# Shaping a minibinder against steroid delta-isomerase

The starting design is an 86-residue minibinder that lays two helices against a bacterial steroid delta-isomerase. The effects on binding described here, like the structures, are inferred by computation, not observed in experiments.

Target sequence: MPSHEDKVRVVETYIAAFAKGDPEAVVALFAEDATVEDPVGSPAHHGRDAIRAFYVASMATGAKLTLEGPVRTTADYAAFAFSVSLNYGGEKRVDVIDTFRFDEAGKVIEMRAYFGPDNMQGF

Starting design: SKAEERMRAFLNVRYFLAANYPSDEAVEQFLEYAVWAVKKVRTKEVAEKALELLEEVKEEAEEKGNEEMVKKAEEAMEEVRKIMSQ

Computed backbone of the complex, before any changes:
């Protein structure tokens, strides 16, 4: 299991990847058979090819993520609040909580993003 | 409603991304989001937006000769219509 600091480093790498527009940096954090459910309740994306397509598309908006407080962790989870800002047909903002579940190798095997219509501004 | 307006905007953004960074995976993800959006905010306005964008996916797939994607887009449109007929 990754340490608290290892899990925080993964979250920071994820956020920094958006600042760089580097979807491969995000994909590298995931296990081969990982899932991304974004938003929670929508169909999950399974495996690295689907996850790559999702983050390539997400970063194409020019989205930047801002961490909104400390990363919380358990033995195998991280949970963190952040905001997404983008300017696509006007300024837009989404307030999100993500959870990551880690495998024993420290790869993300499950990502879930919590937000709904009330967390979206400028749309 | 707010939820309706925001769901239509979400679909517009997701469609634009699939259309400008096309891969089979990205387009398939859009099809899934479109059906999901209608299930989540079951209104005429969200369904009409979803059908409009699904038709664009179908037309683009036809232009590329991607028969599998044409079929998937048609199936998504049929699912939207089924949801709205309940």
């Amino acid at each position: 299991m990754p340490s608290h600091e290892d899990k925080v480093r993964v979250v920071e790498t994820y956020i920094a990847a958006f600042a760089k527009g580097d979807p491969e940096a995000v994909v590298a954090l995931f296990a081969e058979d990982a899932t991304v459910e974004d938003p929670v309740g929508s169909p999950a994306h399974h495996g690295r090819d689907a996850i790559r397509a999702f983050y390539v598309a997400s970063m194409a908006t020019g989205a930047k993520l801002t961490l909104e407080g400390p990363v919380r962790t358990t033995a195998d989870y991280a949970a963190f609040a952040f905001s997404v800002s983008l300017n696509y047909g006007g300024e837009k903002r989404v307030d999100v909580i993500d959870t990551f579940r880690f495998d024993e190798a420290g790869k993300v095997i499950e990502m879930r993003a919590y937000f709904g219509p009330d967390n979206m501004q400028g749309f | 409603s707010k939820a309706e307006e925001r769901m239509r905007a979400f679909l517009n953004v997701r469609y634009f991304l699939a259309a400008n960074y096309p891969s089979d995976e990205a387009v398939e993800q859009f099809l899934e989001y479109a059906v999901w959006a209608v299930k989540k905010v079951r209104t005429k306005e969200v369904a009409e937006k979803a059908l409009e964008l699904l038709e664009e996916v179908k037309e683009e797939a036809e232009e590329k000769g991607n028969e599998e994607m044409v079929k998937k887009a048609e199936e998504a449109m049929e699912e939207v219509r089924k949801i709205m007929s309940q």

On the binder's helix 1, R6 hydrogen-bonds to the backbone of target P117 and M120, and A9 meets target F123. Farther along, V13 and F16 lean on target Y88, while L17 rests against target A57 and T61.

On helix 2, E25 lies near the similarly charged target D49. Q29 sits against target H45 and F54 and hydrogen-bonds to the backbone of target A50. Y33 hydrogen-bonds to target H45 and the backbone of target D38, and W36 covers the target loop from P39 to P43.

Each trial is compared with the working design, the best one so far.

## The middle of helix 2 and the edges of helix 1

Trial 1: What happens with A26G and Y33F, both on helix 2?

Result: The pair is predicted to weaken binding. Binder position 26 only grazes target A53 either way. Without the tyrosine hydroxyl, F33 loses the hydrogen bonds to target D38 and H45 and just brushes P39. New contacts elsewhere, including a salt bridge from binder R6 to target D118, do not compensate. Either the missing hydroxyl or a helix loosened by glycine could be responsible.

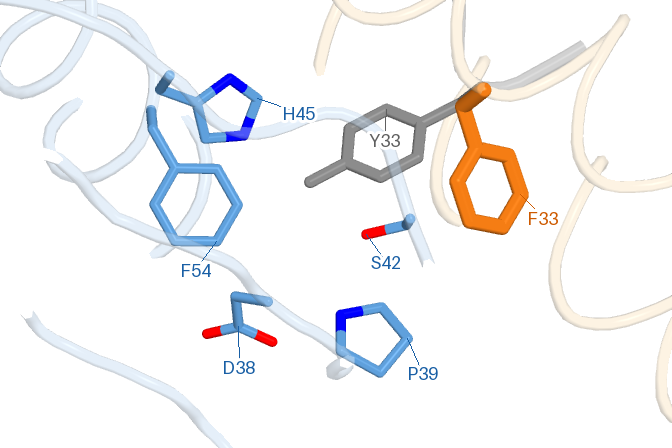
Y33F near target D38, P39 and H45, with the old side chain gray, the new one orange and target residues blue. Here and below, any dashes link polar atoms that lie close in one sampled model; the text counts only contacts that most of the models share.

Trial 2: Does A3M, at the start of helix 1, make a difference?

Result: Predicted affinity holds steady. Methionine settles against target P117, which alanine hardly reaches, but the added contact brings no clear benefit. A3 stays.

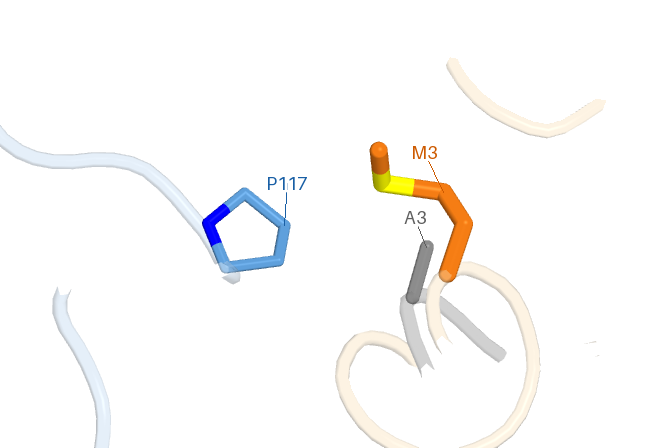
A3M beside target P117.

Trial 3: How does the binder respond to F16M on helix 1 with Q29N on helix 2?

Result: Predicted affinity falls sharply. The binder can no longer be placed reliably, so its new contacts are unknown. Methionine replaces the ring that leaned on target Y88, and asparagine, a carbon shorter than glutamine, may not reach the backbone of target A50.

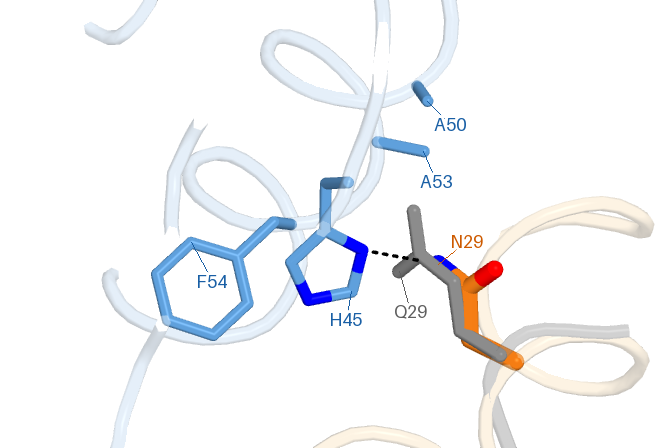
Q29N with target H45, A50, A53 and F54.

Trial 4: What about Q29E together with Y33F?

Result: These mutations are predicted to weaken binding severely, and again the model finds no dependable arrangement. Glutamate has glutamine's shape but cannot donate a hydrogen bond to a backbone carbonyl, and phenylalanine lacks tyrosine's hydroxyl. Losing both donors near target H45 may be too much. The starting design remains the working design.

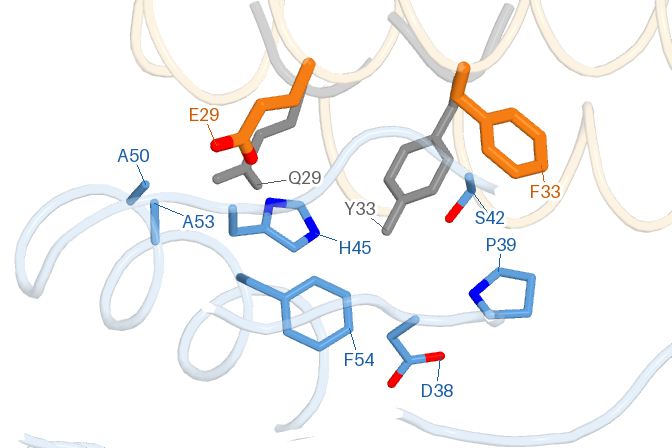
Q29E and Y33F with target D38, H45, A50 and F54.

## Along the target surface from D49 to T61

Trial 5: What does L17G do, late in helix 1?

Result: It is predicted to strengthen binding greatly. Leucine presses against target A57 and T61, whereas glycine only skims them and A60. Meanwhile binder V13 reaches target T61, R14 hydrogen-bonds to target S58, and E25 meets target A50 and escapes its unfavorable closeness to D49.

Glycine usually costs helix stability, so the likely explanation is that leucine's bulk kept the neighboring residues from seating well. L17G joins the working design.

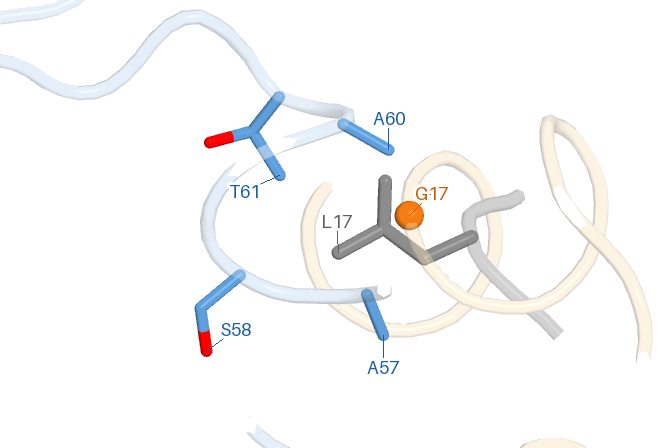
L17G facing target A57, S58, A60 and T61.

Trial 6: Where do E25P and Q29Y, a turn apart on helix 2, lead?

Result: Predicted affinity drops steeply. P25 keeps the contact with target A50 but loses A53. Y29 gives up glutamine's hydrogen bonds to the backbone of target A50 and F54, bonding to the backbone of P43 instead. Binder V13 and R14 also lose their recent contacts with target T61 and S58. The ring may be too large for glutamine's niche, and proline may disturb the helix.

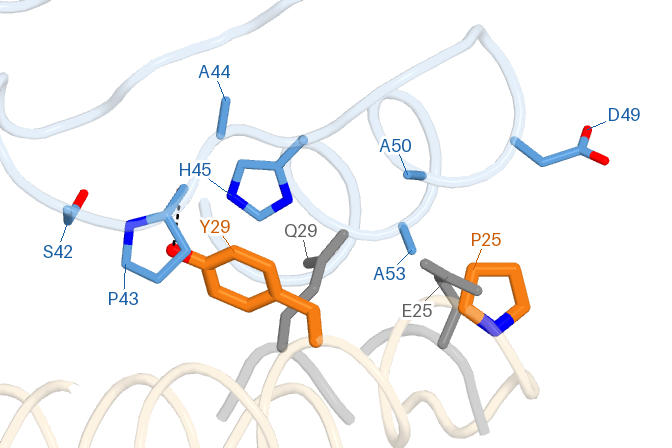
Q29Y and E25P with target P43, H45, A50 and A53.

Trial 7: What follows from N12L on helix 1 and E25D on helix 2?

Result: A large loss of affinity is predicted. The binder shifts on the target. L12 loses asparagine's contact with target Y88, and D25 leaves target A50 and A53 to lie faintly against H46. Backbone hydrogen bonds from binder R6 to target M120 and from Q29 to target A50 disappear. A short acidic side chain may suit the neighborhood of target D49 poorly, though N12L could equally drive the shift.

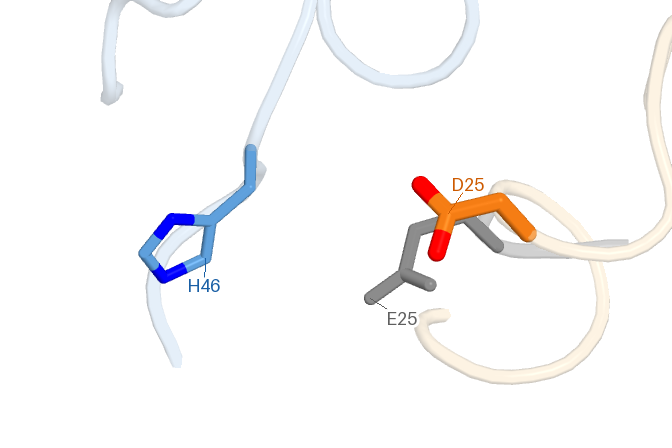
E25D near target H46, with the old binder laid onto the new pose.

Trial 8: How does V13G, in the middle of helix 1, fare?

Result: This mutation is predicted to weaken binding substantially. Valine fits against both target T61 and Y88, and glycine scarcely reaches either. Unlike the leucine one turn away, this side chain appears to fill space that needs filling, and glycine may also make the helix less stable.

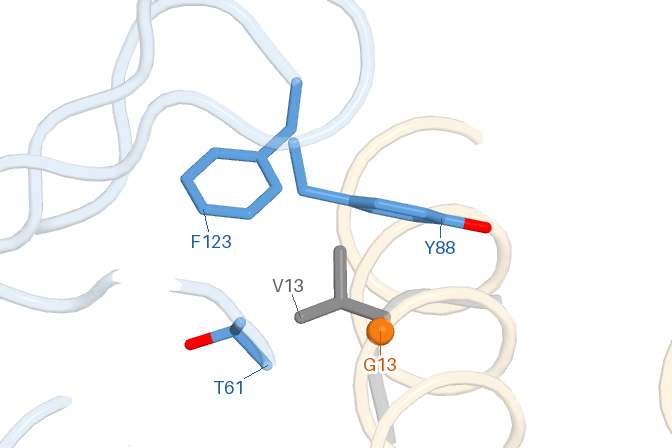
V13G with target T61, Y88 and F123.

Trial 9: What comes of A9S on helix 1 with E25I on helix 2?

Result: Predicted affinity rises. S9 touches target F123 just as alanine does. I25 keeps the contacts with target A50 and A53 and adds D49. An uncharged, branched side chain plausibly suits two alanines beside an acid, although the gain belongs to the pair. Binder F10 also reaches target M120, V13 reaches target K92, and Y21 reaches target A53. Both mutations are carried forward.

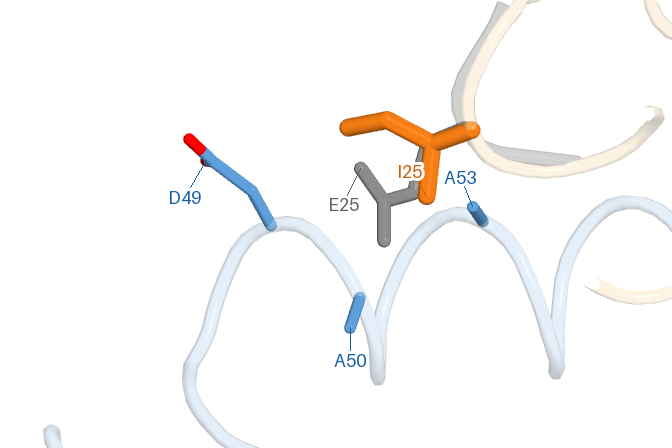
E25I against target D49, A50 and A53.

## Around the binder's loops

Trial 10: What is the effect of Y21A and V41Y, in the loops at either end of helix 2?

Result: Together they are predicted to strengthen binding. The small A21 trades tyrosine's contacts with target A53 and V56 for one with A57. Binder V41 has no lasting partner, but Y41 reaches target P117, and aromatic rings often stack well on proline. Binder M7 joins it there, and F10 meets target F123.

Binder R14 loses target F54 and S58, and Y33 loses its hydrogen bond to target D38, so those contacts appear dispensable. The working design takes both mutations.

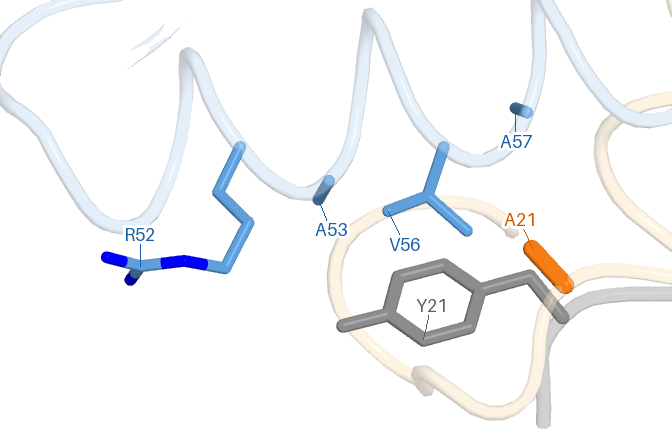
Y21A with target A53, V56 and A57.

Trial 11: Does A18Q, near the end of helix 1, matter?

Result: Predicted binding is essentially unchanged. Both residues make only glancing contact with target A57, and the longer, polar glutamine finds no new partner. A18 is retained.

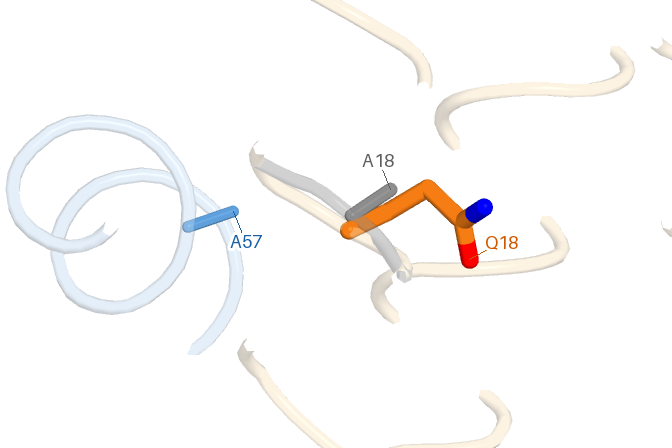
A18Q near target A57.

## Helix 1 and its surroundings

Trial 12: What happens when R6E on helix 1 and E32R on helix 2 reverse two charges?

Result: Predicted affinity falls. E6 still lies against target P117, M120 and F123, but loses arginine's hydrogen bonds to the backbone of P117 and M120. It also brings a negative charge toward target D118. R32 makes fuller contact with target P43 than glutamate does. The lost hydrogen bonds are a plausible cause, though neither mutation is tested alone.

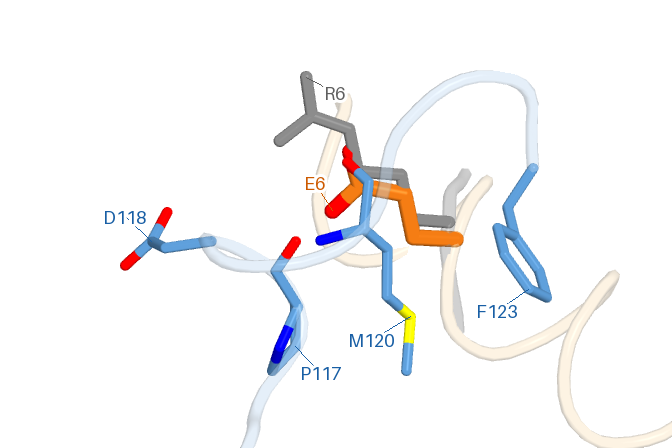
R6E with target P117, D118, M120 and F123.

Trial 13: What about the neighboring charge reversal, E5K?

Result: The prediction for binding hardly moves. Either side chain at most brushes target F123, suggesting that this position lies too far out for its charge to matter. E5 remains.

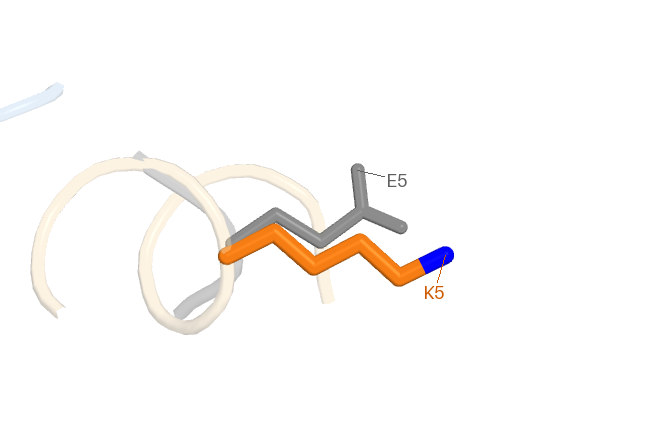
E5K, with no target residue close enough to be drawn.

Trial 14: How does R14K, which keeps the positive charge, compare?

Result: It is predicted to leave binding about the same. In the working design, arginine has only marginal contact with target D38, P39 and F54, and lysine just grazes F54. There seems to be little to lose, and R14 stays.

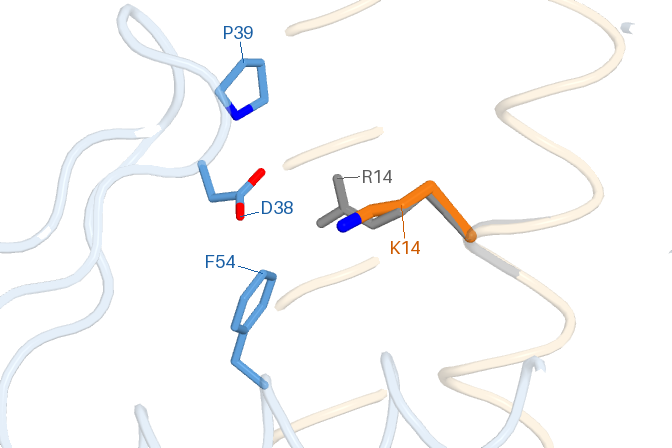
R14K near target D38, P39 and F54.

Trial 15: Back in the loops, what do A21E and Y41V do?

Result: They are predicted to weaken binding. E21 moves from target A57 to V56 and A60, placing a charge beside nonpolar residues. Binder V41 loses target P117, as does M7, and F10 loses target F123. The contacts that R14 and Y33 gave up in trial 10 return.

Contacts with target P117 and F123 thus come and go with binder Y41. That hints at a useful role for the tyrosine, but position 21 changes both times too.

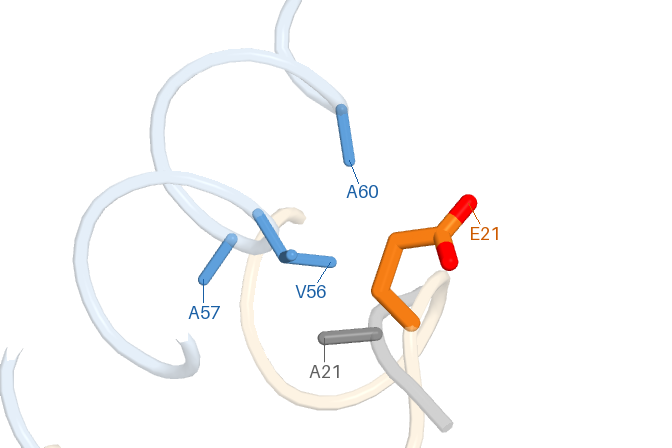
A21E with target V56, A57 and A60.

Trial 16: What does F16N do on helix 1?

Result: Predicted affinity stays level. Asparagine keeps the contact with target Y88 and loses T61, so the ring appears unnecessary here. This makes Q29N the likelier culprit in trial 3, although the substitution at 16 and the surrounding design both differ. F16 is kept.

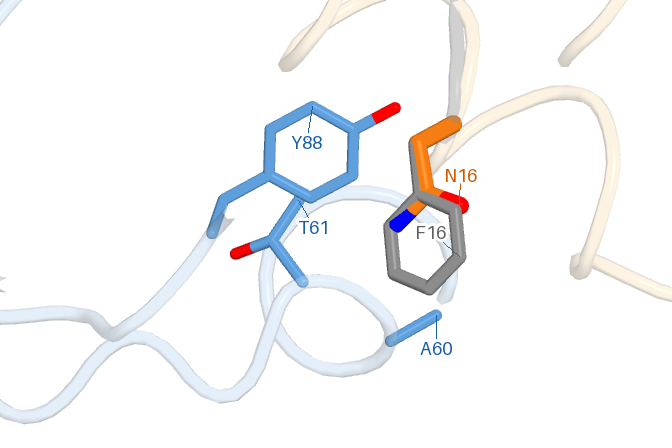
F16N with target A60, T61 and Y88.

Trial 17: What about A3E and F10M, both on helix 1?

Result: No appreciable change in affinity is predicted. E3 touches target P117, as alanine now does. M10 keeps target M120 and F123 but loses F115, while binder R14 gains a salt bridge and a backbone hydrogen bond to target D38. Gains and losses may cancel, and neither mutation is adopted.

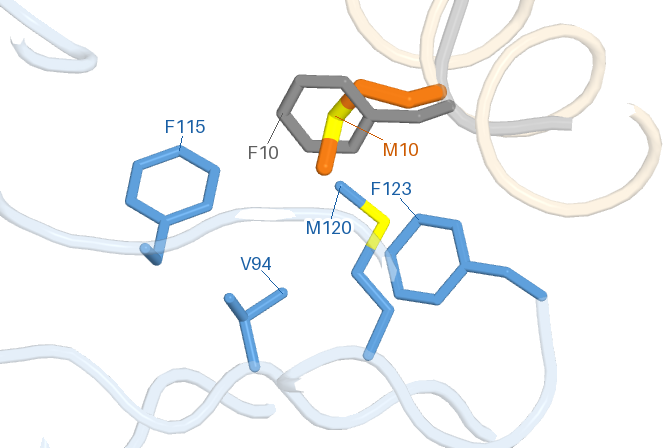
F10M with target F115, M120 and F123.

## The whole interface

The best design overall comes from trial 10 and carries A9S, L17G, Y21A, E25I and V41Y. It is predicted to bind far more strongly than the starting design, and its interface is modelled with confidence.

Final design: SKAEERMRSFLNVRYFGAANAPSDIAVEQFLEYAVWAVKKYRTKEVAEKALELLEEVKEEAEEKGNEEMVKKAEEAMEEVRKIMSQ

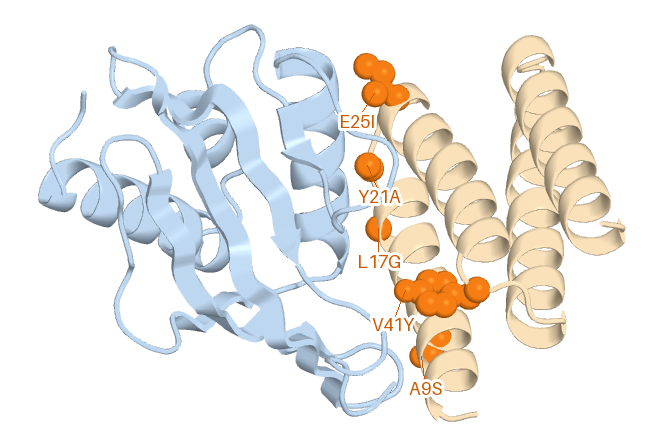
The final complex, with the target pale blue, the binder pale orange and side chains that differ from the start as orange spheres.

## What this target wants

The predictions favor a close fit along the target's helical surface. The clearest evidence, from single mutations, supports glycine over leucine at binder position 17 and valine over glycine at 13, against target T61 and Y88. Paired mutations also support a small residue at binder position 21 and a nonpolar one at 25.

Around target P117, M120 and F123, the predictions favor a hydrogen-bonding arginine at binder position 6 and a tyrosine at 41, with a sizeable nonpolar residue at 10. On helix 2, they favor Q29, whose amide bonds to the backbone of target A50 and F54, and more tentatively Y33. Binder W36 covers target P39 to P43 in both the starting and final designs, but is never varied.

Binder positions 3, 5, 14, 16 and 18 tolerate the substitutions that leave predicted affinity level, though methionine at 16 remains uncertain. The changes to avoid are restoring bulk at 17 and emptying position 13. With less certainty, since each comes with a second mutation, the predictions also disfavor replacing Q29, putting proline or aspartate at 25, and putting glutamate at 6 or 21.